Side-chain chemistry at a nanobody–cupin interface

A surface that mixes acidic, basic and nonpolar side chains poses a chemical problem: a binder must cover the greasy parts while compensating polar groups for the water they lose. The surface here belongs to a Cupin 2 conserved barrel domain protein from Synergistales, and the binder is a nanobody. All structures are predictions, and every outcome is computed from their interfaces rather than measured.

Target sequence: MIRKFHDMTPVRRENLQGGDGGSWNRYAIAPHDDLDGSHFRMIGTIRLDPGASVGEHEHLTNEELYVIMEGEGLYTEDGVEHKVSPGDMLVLQRGHSHSIRNVGKGHLTFLAVIVD

Starting nanobody: EVQLVESGGGLVQPGGSLTLSCAASGFTFSDFPFAWYRQAPGKKRELVALIATPDRISYMDSVKGRFTISRDNAKNSVYLQMNSLRAEDTAVYYCAAARLALVMNYPYWGQGTLVTVSS

Folding the sequences together gives this model.
């Protein structure tokens, strides 16, 4: 499967996982897409507005990867804060919690992938 | 309303066996991955076993070969067969599921069932 960048319509999201502000999301695989036999549950990019965040949430039955593409973030994993920047890869295994906040002046853009 | 209800906990001697059950209601059972977690006093809650799809099952290392997770879609139930029980398996065991939505993940937990392994 190939998803061309210009064929992925940006969608507006507010208060992801109960966080602050909003984002523009582009999905190659949206939540609840039926990809028979696949272990991918979501693949997309999240572009957080300045000051916006993805709220703290736990992954009970799946894992999540973030790859930072643009901007500066504050990533919290199990209550421990980490500054993150482009090129950083953030892996959250099952049974753990995380959040991420845009602490830069521009957008914070990252790839997000959920697998189970 | 989604509900998860565990049963089958109790007191068992070392080397014994127990079967835990998790009855699920309030959603389409066959679409959801399920997990068993456990928490011993003073310890962090830990993932014990996961059934993500019919052919995707995983276990923590210390229970491999002793515990078996399964599901019965006709009964809306998930099971944990625990064999060769040890004192370190003493914990409250929780059934868990999650729904992935566009804006939020919705976690679901049972109330827990106590397993005590002692002579």
């Amino acid at each position: 499967m190939i998803r061309k960048f210009h064929d992925m319509t940006p969608v507006r999201r507010e208060n992801l996982q109960g966080g602050d502000g909003g984002s523009w999301n582009r999905y190659a695989i949206a939540p609840h897409d039926d990809l028979d036999g696949s272990h991918f549950r979501m693949i997309g990019t999240i572009r957080l507005d300045p000051g916006a965040s993805v709220g703290e949430h736990e992954h009970l039955t799946n894992e999540e990867l973030y790859v930072i593409m643009e901007g500066e973030g504050l990533y919290t994993e199990d209550g421990v804060e980490h500054k993150v920047s482009p090129g950083d890869m953030l892996v959250l295994q099952r049974g753990h919690s995380h959040s991420i906040r845009n602490v830069g002046k521009g957008h914070l853009t990252f790839l997000a992938v959920i697998v189970d | 309303e989604v509900q998860l209800v565990e049963s089958g906990g109790g007191l068992v001697q070392p080397g014994g066996s127990l079967t835990l059950s998790c009855a699920a209601s309030g959603f389409t059972f066959s679409d959801f991955p399920f997990a068993w977690y456990r928490q011993a006093p003073g310890k962090k809650r830990e993932l014990v076993a996961l059934i993500a799809t019919p052919d995707r099952i995983s276990y923590m290392d210390s229970v491999k070969g002793r515990f078996t997770i399964s599901r019965d879609n006709a009964k809306n139930s998930v099971y944990l067969q625990m064999n060769s029980l040890r004192a370190e398996d003493t914990a409250v065991y929780y059934c868990a599921a999650a729904r992935l939505a566009l804006v939020m993940n919705y976690p679901y937990w049972g109330q827990g069932t106590l397993v005590t392994v002692s002579s």

Numbering is sequential along each chain, with no antibody scheme, and residues belong to the binder unless marked as the target's. Each variant is compared with the parent sequence, the best design up to that point.

Q: In CDR3, Arg99 has no lasting contact, while Leu102 rests against target Arg13 and Pro31. What happens with tyrosine in place of Arg99 and isoleucine in place of Leu102?

A: The variant ranks far worse. No reliable binding pose emerges, so neither substitution can be singled out.

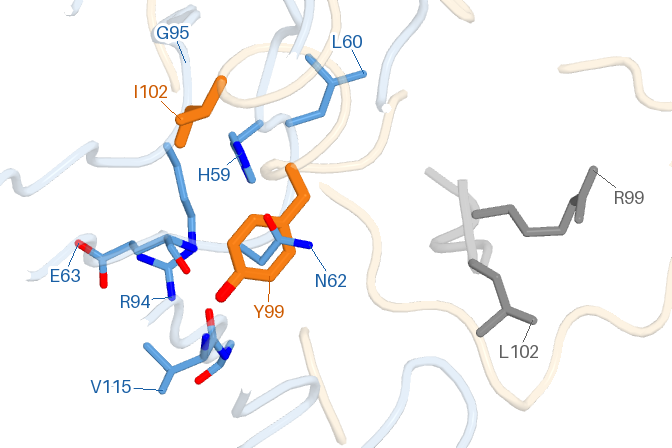
Tyrosine at 99 and isoleucine at 102 are overlaid on the parent's pose near target Leu60, Asn62 and Arg94, with old side chains gray, new ones orange and target residues blue. Only one of the repeated predictions is pictured each time, with dashes for its possible hydrogen bonds; some don't hold up in repeat predictions, and the text doesn't count them.

Q: Ala101 in CDR3 grazes target Pro31 and His32. What about serine in place of Ala101, with phenylalanine in place of Leu102?

A: The ranking is about the same, and the parent sequence stays. Phe102 extends its packing to target Tyr27, Ala30 and His32, but hydrogen bonds lost from Arg56 and Asn105 may offset this.

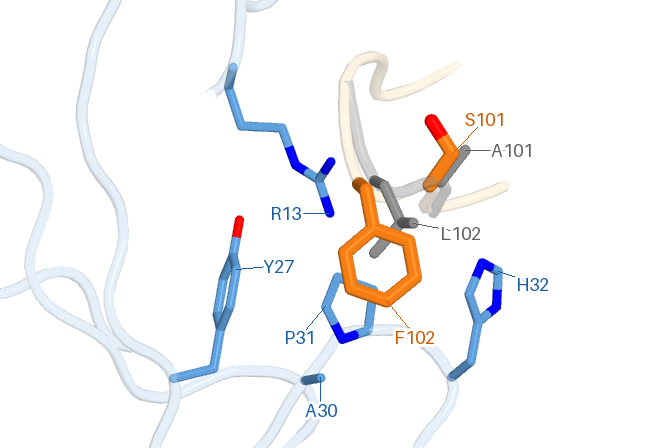
Serine at 101 and phenylalanine at 102 appear with target Arg13, Tyr27 and Pro31.

Q: In CDR3, Met104 and Asn105 lie against target Gln17, with Asn105 hydrogen-bonded to it. How do arginine in place of Met104 and threonine in place of Asn105 fare?

A: They score far below the parent sequence. The pose is uncertain, possibly because the fit around target Gln17 is disturbed.

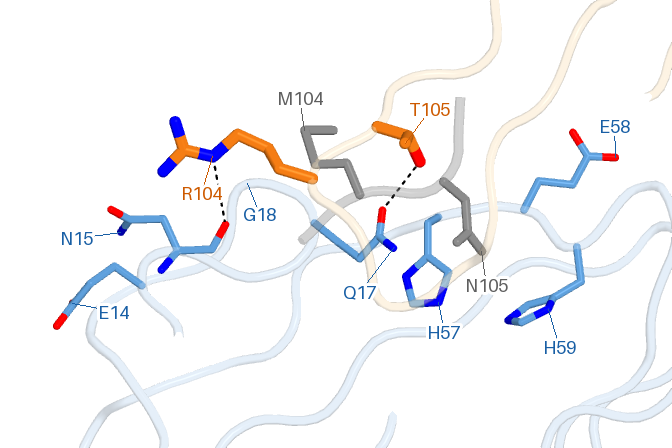
Arginine at 104 and threonine at 105 appear with target Gln17 and His57.

Q: Arg56 in CDR2 hydrogen-bonds to target His39 and the backbone of target Asp116, while Tyr108 in CDR3 brushes target Leu60. What follows from glycine in place of Arg56 and phenylalanine in place of Tyr108?

A: A much weaker binder is expected, with no dependable pose. Losing arginine's hydrogen bonds is a plausible cause, though it is not tested alone.

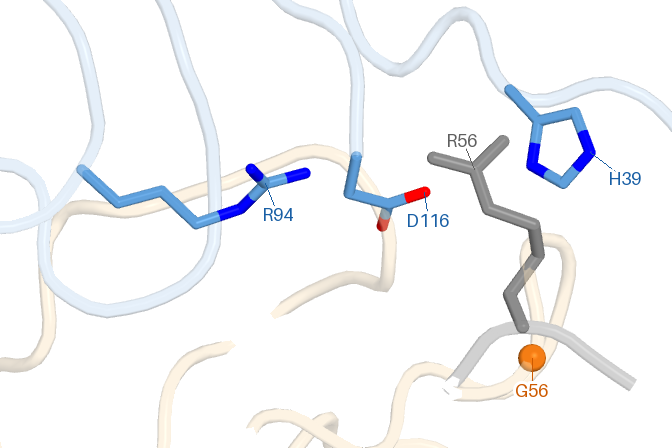
Glycine at 56 is overlaid on the parent's pose near target His39, Arg94 and Asp116.

Q: Pro54 and Ser58 in CDR2 make no consistent contact. What about arginine in place of Pro54 and histidine in place of Ser58?

A: The modelled interaction gets stronger, and this becomes the parent sequence. Arg54 forms salt bridges with target Asp34 and Asp36 and hydrogen-bonds to the backbone of target Leu35 and Ser38. Target Asp116 gains a hydrogen bond from Thr53 and exchanges its backbone bond to Arg56 for a salt bridge. Since His58 finds no partner, placing a positive charge by an acidic loop is the likelier explanation.

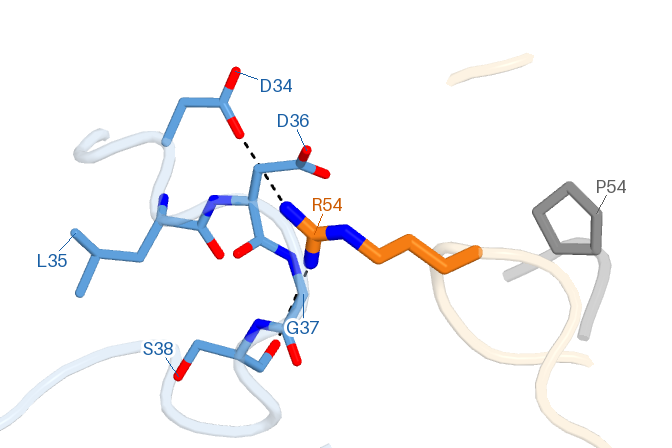
Arginine at 54 appears beside target Asp34 and Asp36, with the old binder overlaid on the new pose.

Q: Ala101 skims target Pro31 and His32, and Pro107 in CDR3 rests on target Leu60. How do glycine in place of Ala101 and leucine in place of Pro107 compare?

A: The pair ranks far worse and cannot be placed reliably. The old contacts do not explain so large a drop.

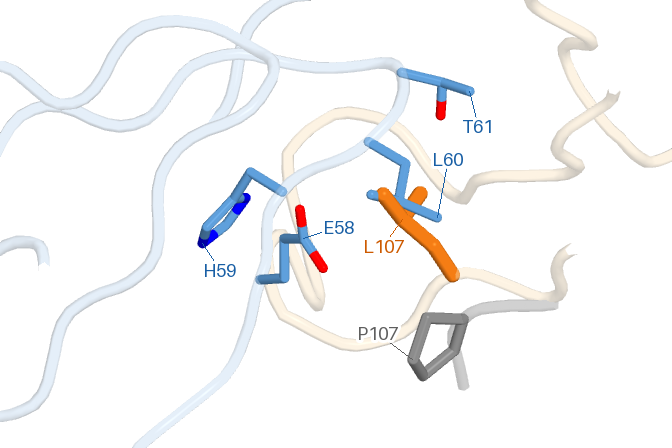
Leucine at 107 is overlaid on the parent's pose near target Glu58 and Leu60.

Q: Leu100 in CDR3 sits against target Pro31 and Ile114, while Tyr108 lightly contacts target Leu60. What happens with histidine in place of Leu100 and aspartate in place of Tyr108?

A: The modelled interaction gets much weaker, and the pose is unresolved. More polar side chains probably suit these nonpolar neighbours poorly.

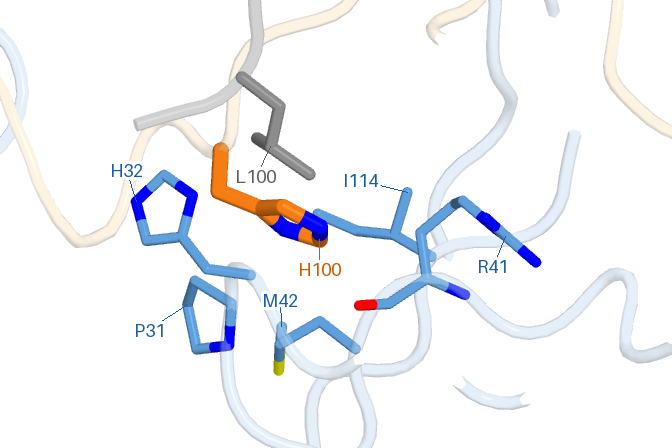
Histidine at 100 appears with target Pro31, Arg41 and Ile114.

Q: Ala52 in CDR2 lies against target Asp116, and Pro107 against target Leu60. What about asparagine in place of Ala52 and leucine in place of Pro107?

A: This variant scores above the parent sequence and replaces it. Leu107 covers target Glu58 as well as Leu60, while Ala98 now meets target Leu60 and makes a backbone hydrogen bond to target Thr61. Asn52 only grazes target Asp116, which loses its bonds to Thr53 and Arg56. Better seating of CDR3 may outweigh those losses, and leucine at 107 is evidently tolerated in this company.

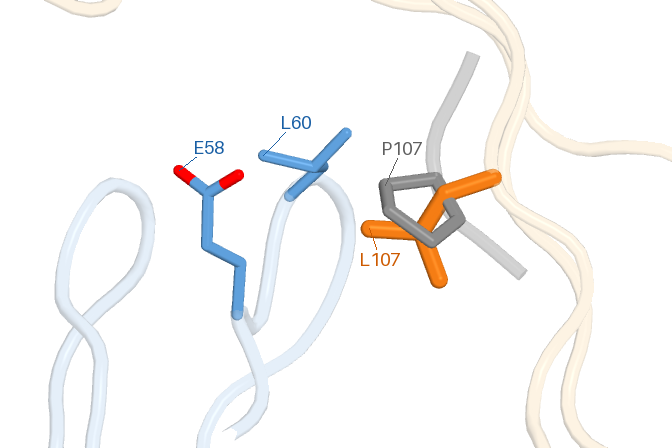
Leucine at 107 appears with target Glu58 and Leu60.

Q: Arg99 now brushes target His32, and Leu100 leans on target Arg41 and Ile114. How do histidine in place of Arg99 and phenylalanine in place of Leu100 fare?

A: They rank far worse. His99 has no regular partner, and Phe100 meets target Pro31, Met42 and Ile114 but leaves target Arg41. Ala98 loses its backbone hydrogen bond, suggesting that the larger ring may shift the loop.

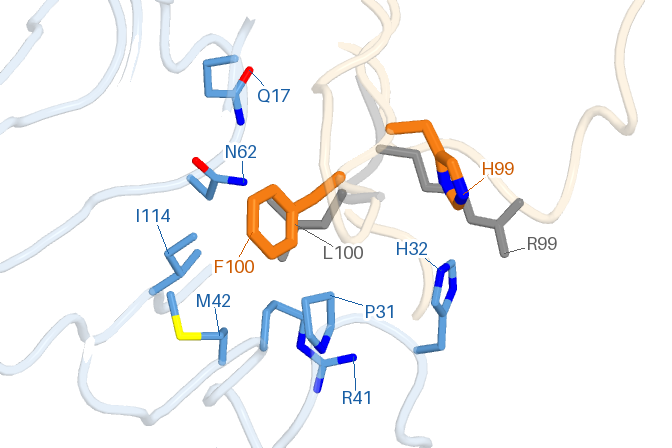
Histidine at 99 and phenylalanine at 100 appear with target Pro31, Met42 and Ile114.

Q: Leu100 contacts target Arg41 and Ile114, and Leu107 target Glu58 and Leu60. What follows from arginine in place of Leu100 and tyrosine in place of Leu107?

A: The variant is expected to be a much weaker binder. Both new residues hydrogen-bond to the target backbone, but the packing at 100 and the Ala98 contacts vanish. The added bonds apparently cannot compensate, and target Arg41 may repel the new arginine.

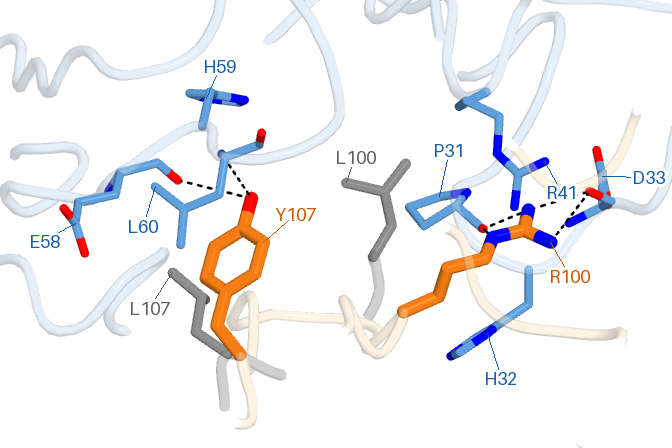
Arginine at 100 and tyrosine at 107 appear with target Pro31, Arg41, Glu58 and Leu60.

Q: Ala98 in CDR3 engages target Leu60 and Thr61, while Leu102 touches target Arg13, Pro31 and His32. What about threonine in place of Ala98 and tyrosine in place of Leu102?

A: The result scores far below the parent sequence, without a convincing pose. Since a ring is tolerated at 102 in an earlier variant, crowding by the branched threonine is a reasonable suspicion.

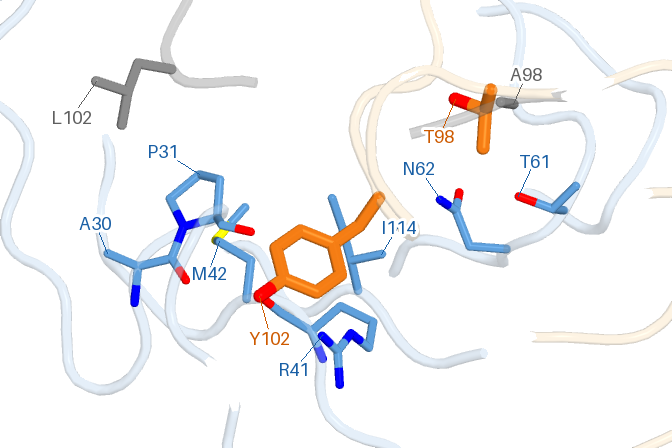
Threonine at 98 and tyrosine at 102 are overlaid on the parent's pose near target Pro31, Arg41 and Thr61.

Q: Pro33 in CDR1 rests on target Thr61, and Met104 on target Gln17. What happens with threonine in place of Pro33 and leucine in place of Met104?

A: The variant ranks far worse, and its placement is uncertain. Branched leucine may fit less well than flexible methionine, but threonine could also be responsible.

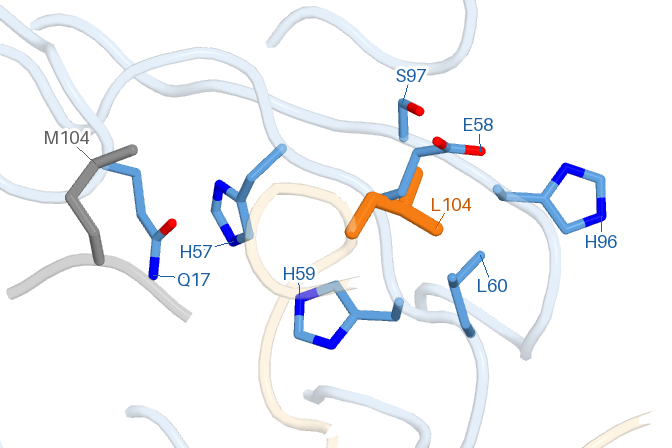
Leucine at 104 is overlaid on the parent's pose near target Gln17 and His57.

Q: Arg54 pairs with target Asp34 and Asp36, while Val103 in CDR3 hydrogen-bonds backbone to backbone with target Gln17. How do lysine in place of Arg54 and tyrosine in place of Val103 compare?

A: The modelled interaction gets weaker. Lys54 keeps only the salt bridge to target Asp34, and Tyr103 loses the backbone bond, merely grazing target Arg13. Lysine may miss arginine's broad hydrogen-bonding reach, and the ring may displace the loop.

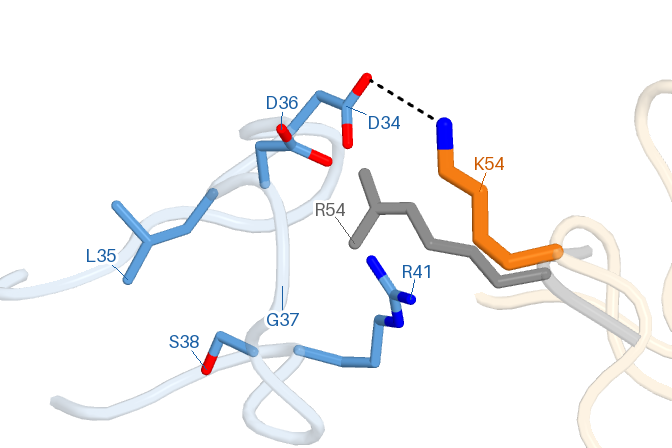
Lysine at 54 appears with target Asp34 and Asp36.

Q: Leu50 in CDR2 lies against target Thr61 and Arg94, and Asn105 hydrogen-bonds to target Gln17. What about glycine in place of Leu50 and aspartate in place of Asn105?

A: A much weaker binder is expected, and no clear pose emerges. Glycine removes packing surface and aspartate removes a hydrogen-bond donor, either of which could matter.

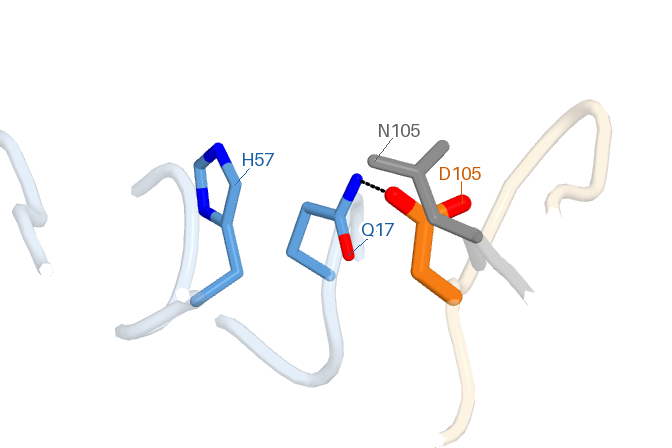
Aspartate at 105 appears with target Gln17 and His57.

Q: Pro33 contacts target Thr61, and Ala101 skims target Pro31 and His32. What follows from aspartate in place of Pro33 and glycine in place of Ala101?

A: The variant ranks far better and becomes the parent sequence. Asp33 keeps the packing against target Thr61, hydrogen-bonds to it and forms a salt bridge with target Arg41. Gly101 remains peripheral, so the charge pairing probably drives the gain, although it is not isolated. Gly101 and Leu107, earlier unfavorable together, now coexist, a sign that the surrounding sequence matters.

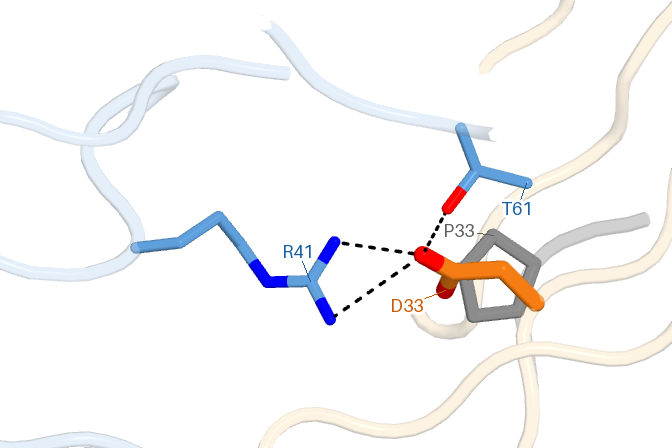
Aspartate at 33 appears with target Arg41 and Thr61.

Q: Leu50 still touches target Thr61 and Arg94, and Met104 target Gln17. How do glycine in place of Leu50 and arginine in place of Met104 fare?

A: They score far below the parent sequence. Both positions retain only glancing contact, and framework Tyr37 trades its hydrogen bonds to the backbone of target Leu60 and Gly95 for bonding to target Glu58. Lost packing probably lets the binder slip.

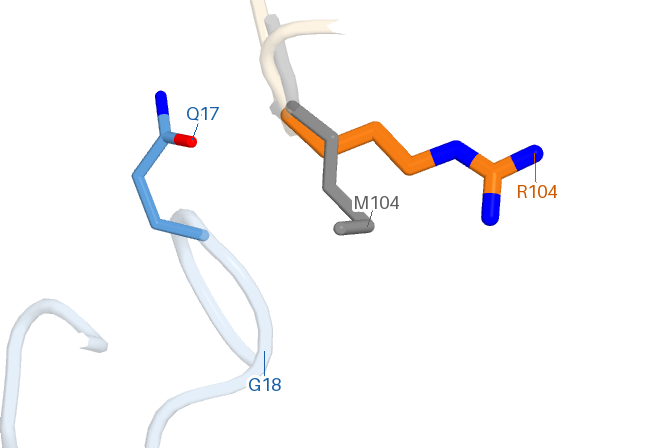
Arginine at 104 appears with target Gln17 and Gly18.

Q: Leu100 leans on target Arg41 and Ile114, and Val103 on target Leu16, and both make backbone hydrogen bonds. What about aspartate in place of Leu100 and tryptophan in place of Val103?

A: The modelled interaction gets much weaker, leaving no trustworthy pose. A charge beside target Ile114 and excess bulk at 103 are both plausible causes.

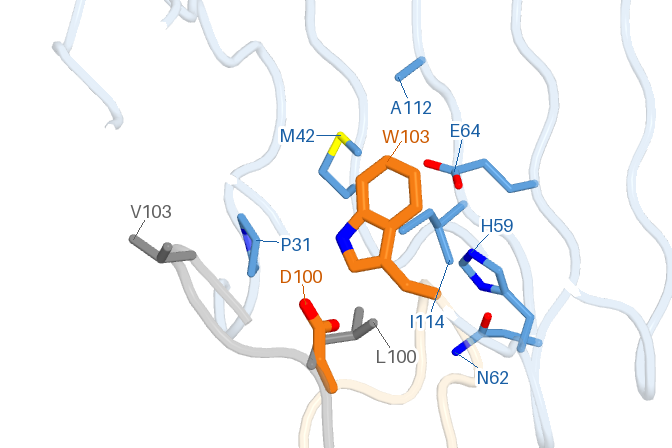
Aspartate at 100 and tryptophan at 103 are overlaid on the parent's pose near target Pro31, Met42 and Ile114.

Q: Leu102 touches target Pro31 and bonds through its backbone to target Arg13, while Leu107 covers target Glu58 and Leu60. What happens with glutamate in place of Leu102 and arginine in place of Leu107?

A: The variant ranks far worse and has no settled pose. Although opposite charges lie nearby, these positions seem to depend on nonpolar packing.

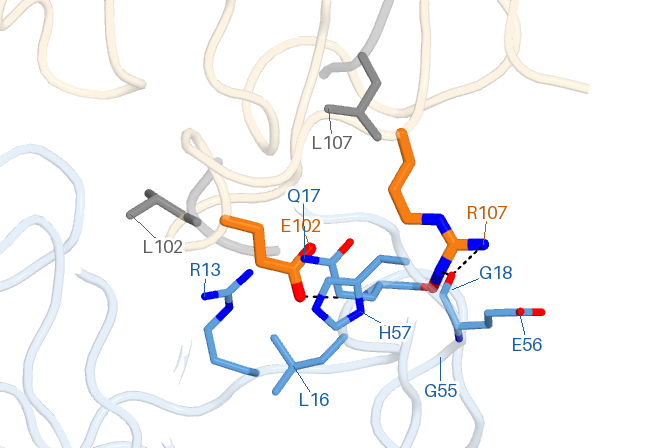
Glutamate at 102 and arginine at 107 appear with target Arg13, Gln17 and Glu56.

The best design overall ranks far above the start and carries Asp33, Asn52, Arg54, His58, Gly101 and Leu107: EVQLVESGGGLVQPGGSLTLSCAASGFTFSDFDFAWYRQAPGKKRELVALINTRDRIHYMDSVKGRFTISRDNAKNSVYLQMNSLRAEDTAVYYCAAARLGLVMNYLYWGQGTLVTVSS

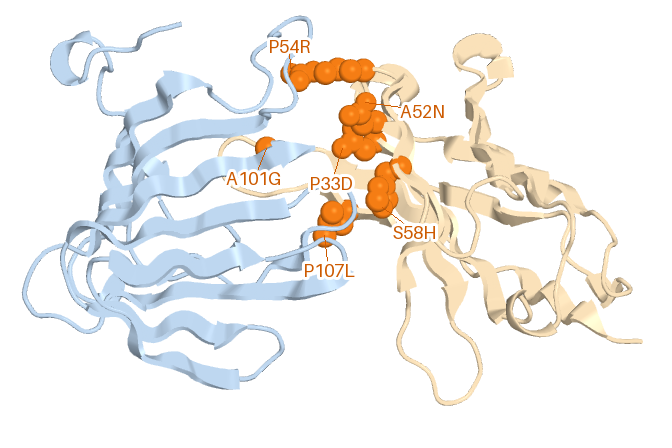
The whole complex shows the target in pale blue and the binder in pale orange, with side chains that differ from the start as orange spheres.

The predictions favor charge where it has a partner: aspartate at 33 facing target Arg41 and Thr61, and arginines at 54 and 56 along the target loop from Asp34 to His39, with Asn52 and Arg56 engaging target Asp116. The Arg54 salt bridges are less certain, since in the final model it bonds only to the backbone of target Ser38 and lies near the like charge of target Arg41.

They also favor leucines at 50, 100, 102 and 107 for packing, a small residue at 98, and Val103, Met104 and Asn105 around target Leu16 and Gln17. Framework Tyr37, Arg45, Leu47 and Trp109 complete the interface, though no variant tests them. Because substitutions come in pairs, the cautions are inferences: avoid stripping 50 or 56 to glycine, enlarging 98, 100 or 103, altering 104 or 105, and putting charges where the CDR3 leucines pack.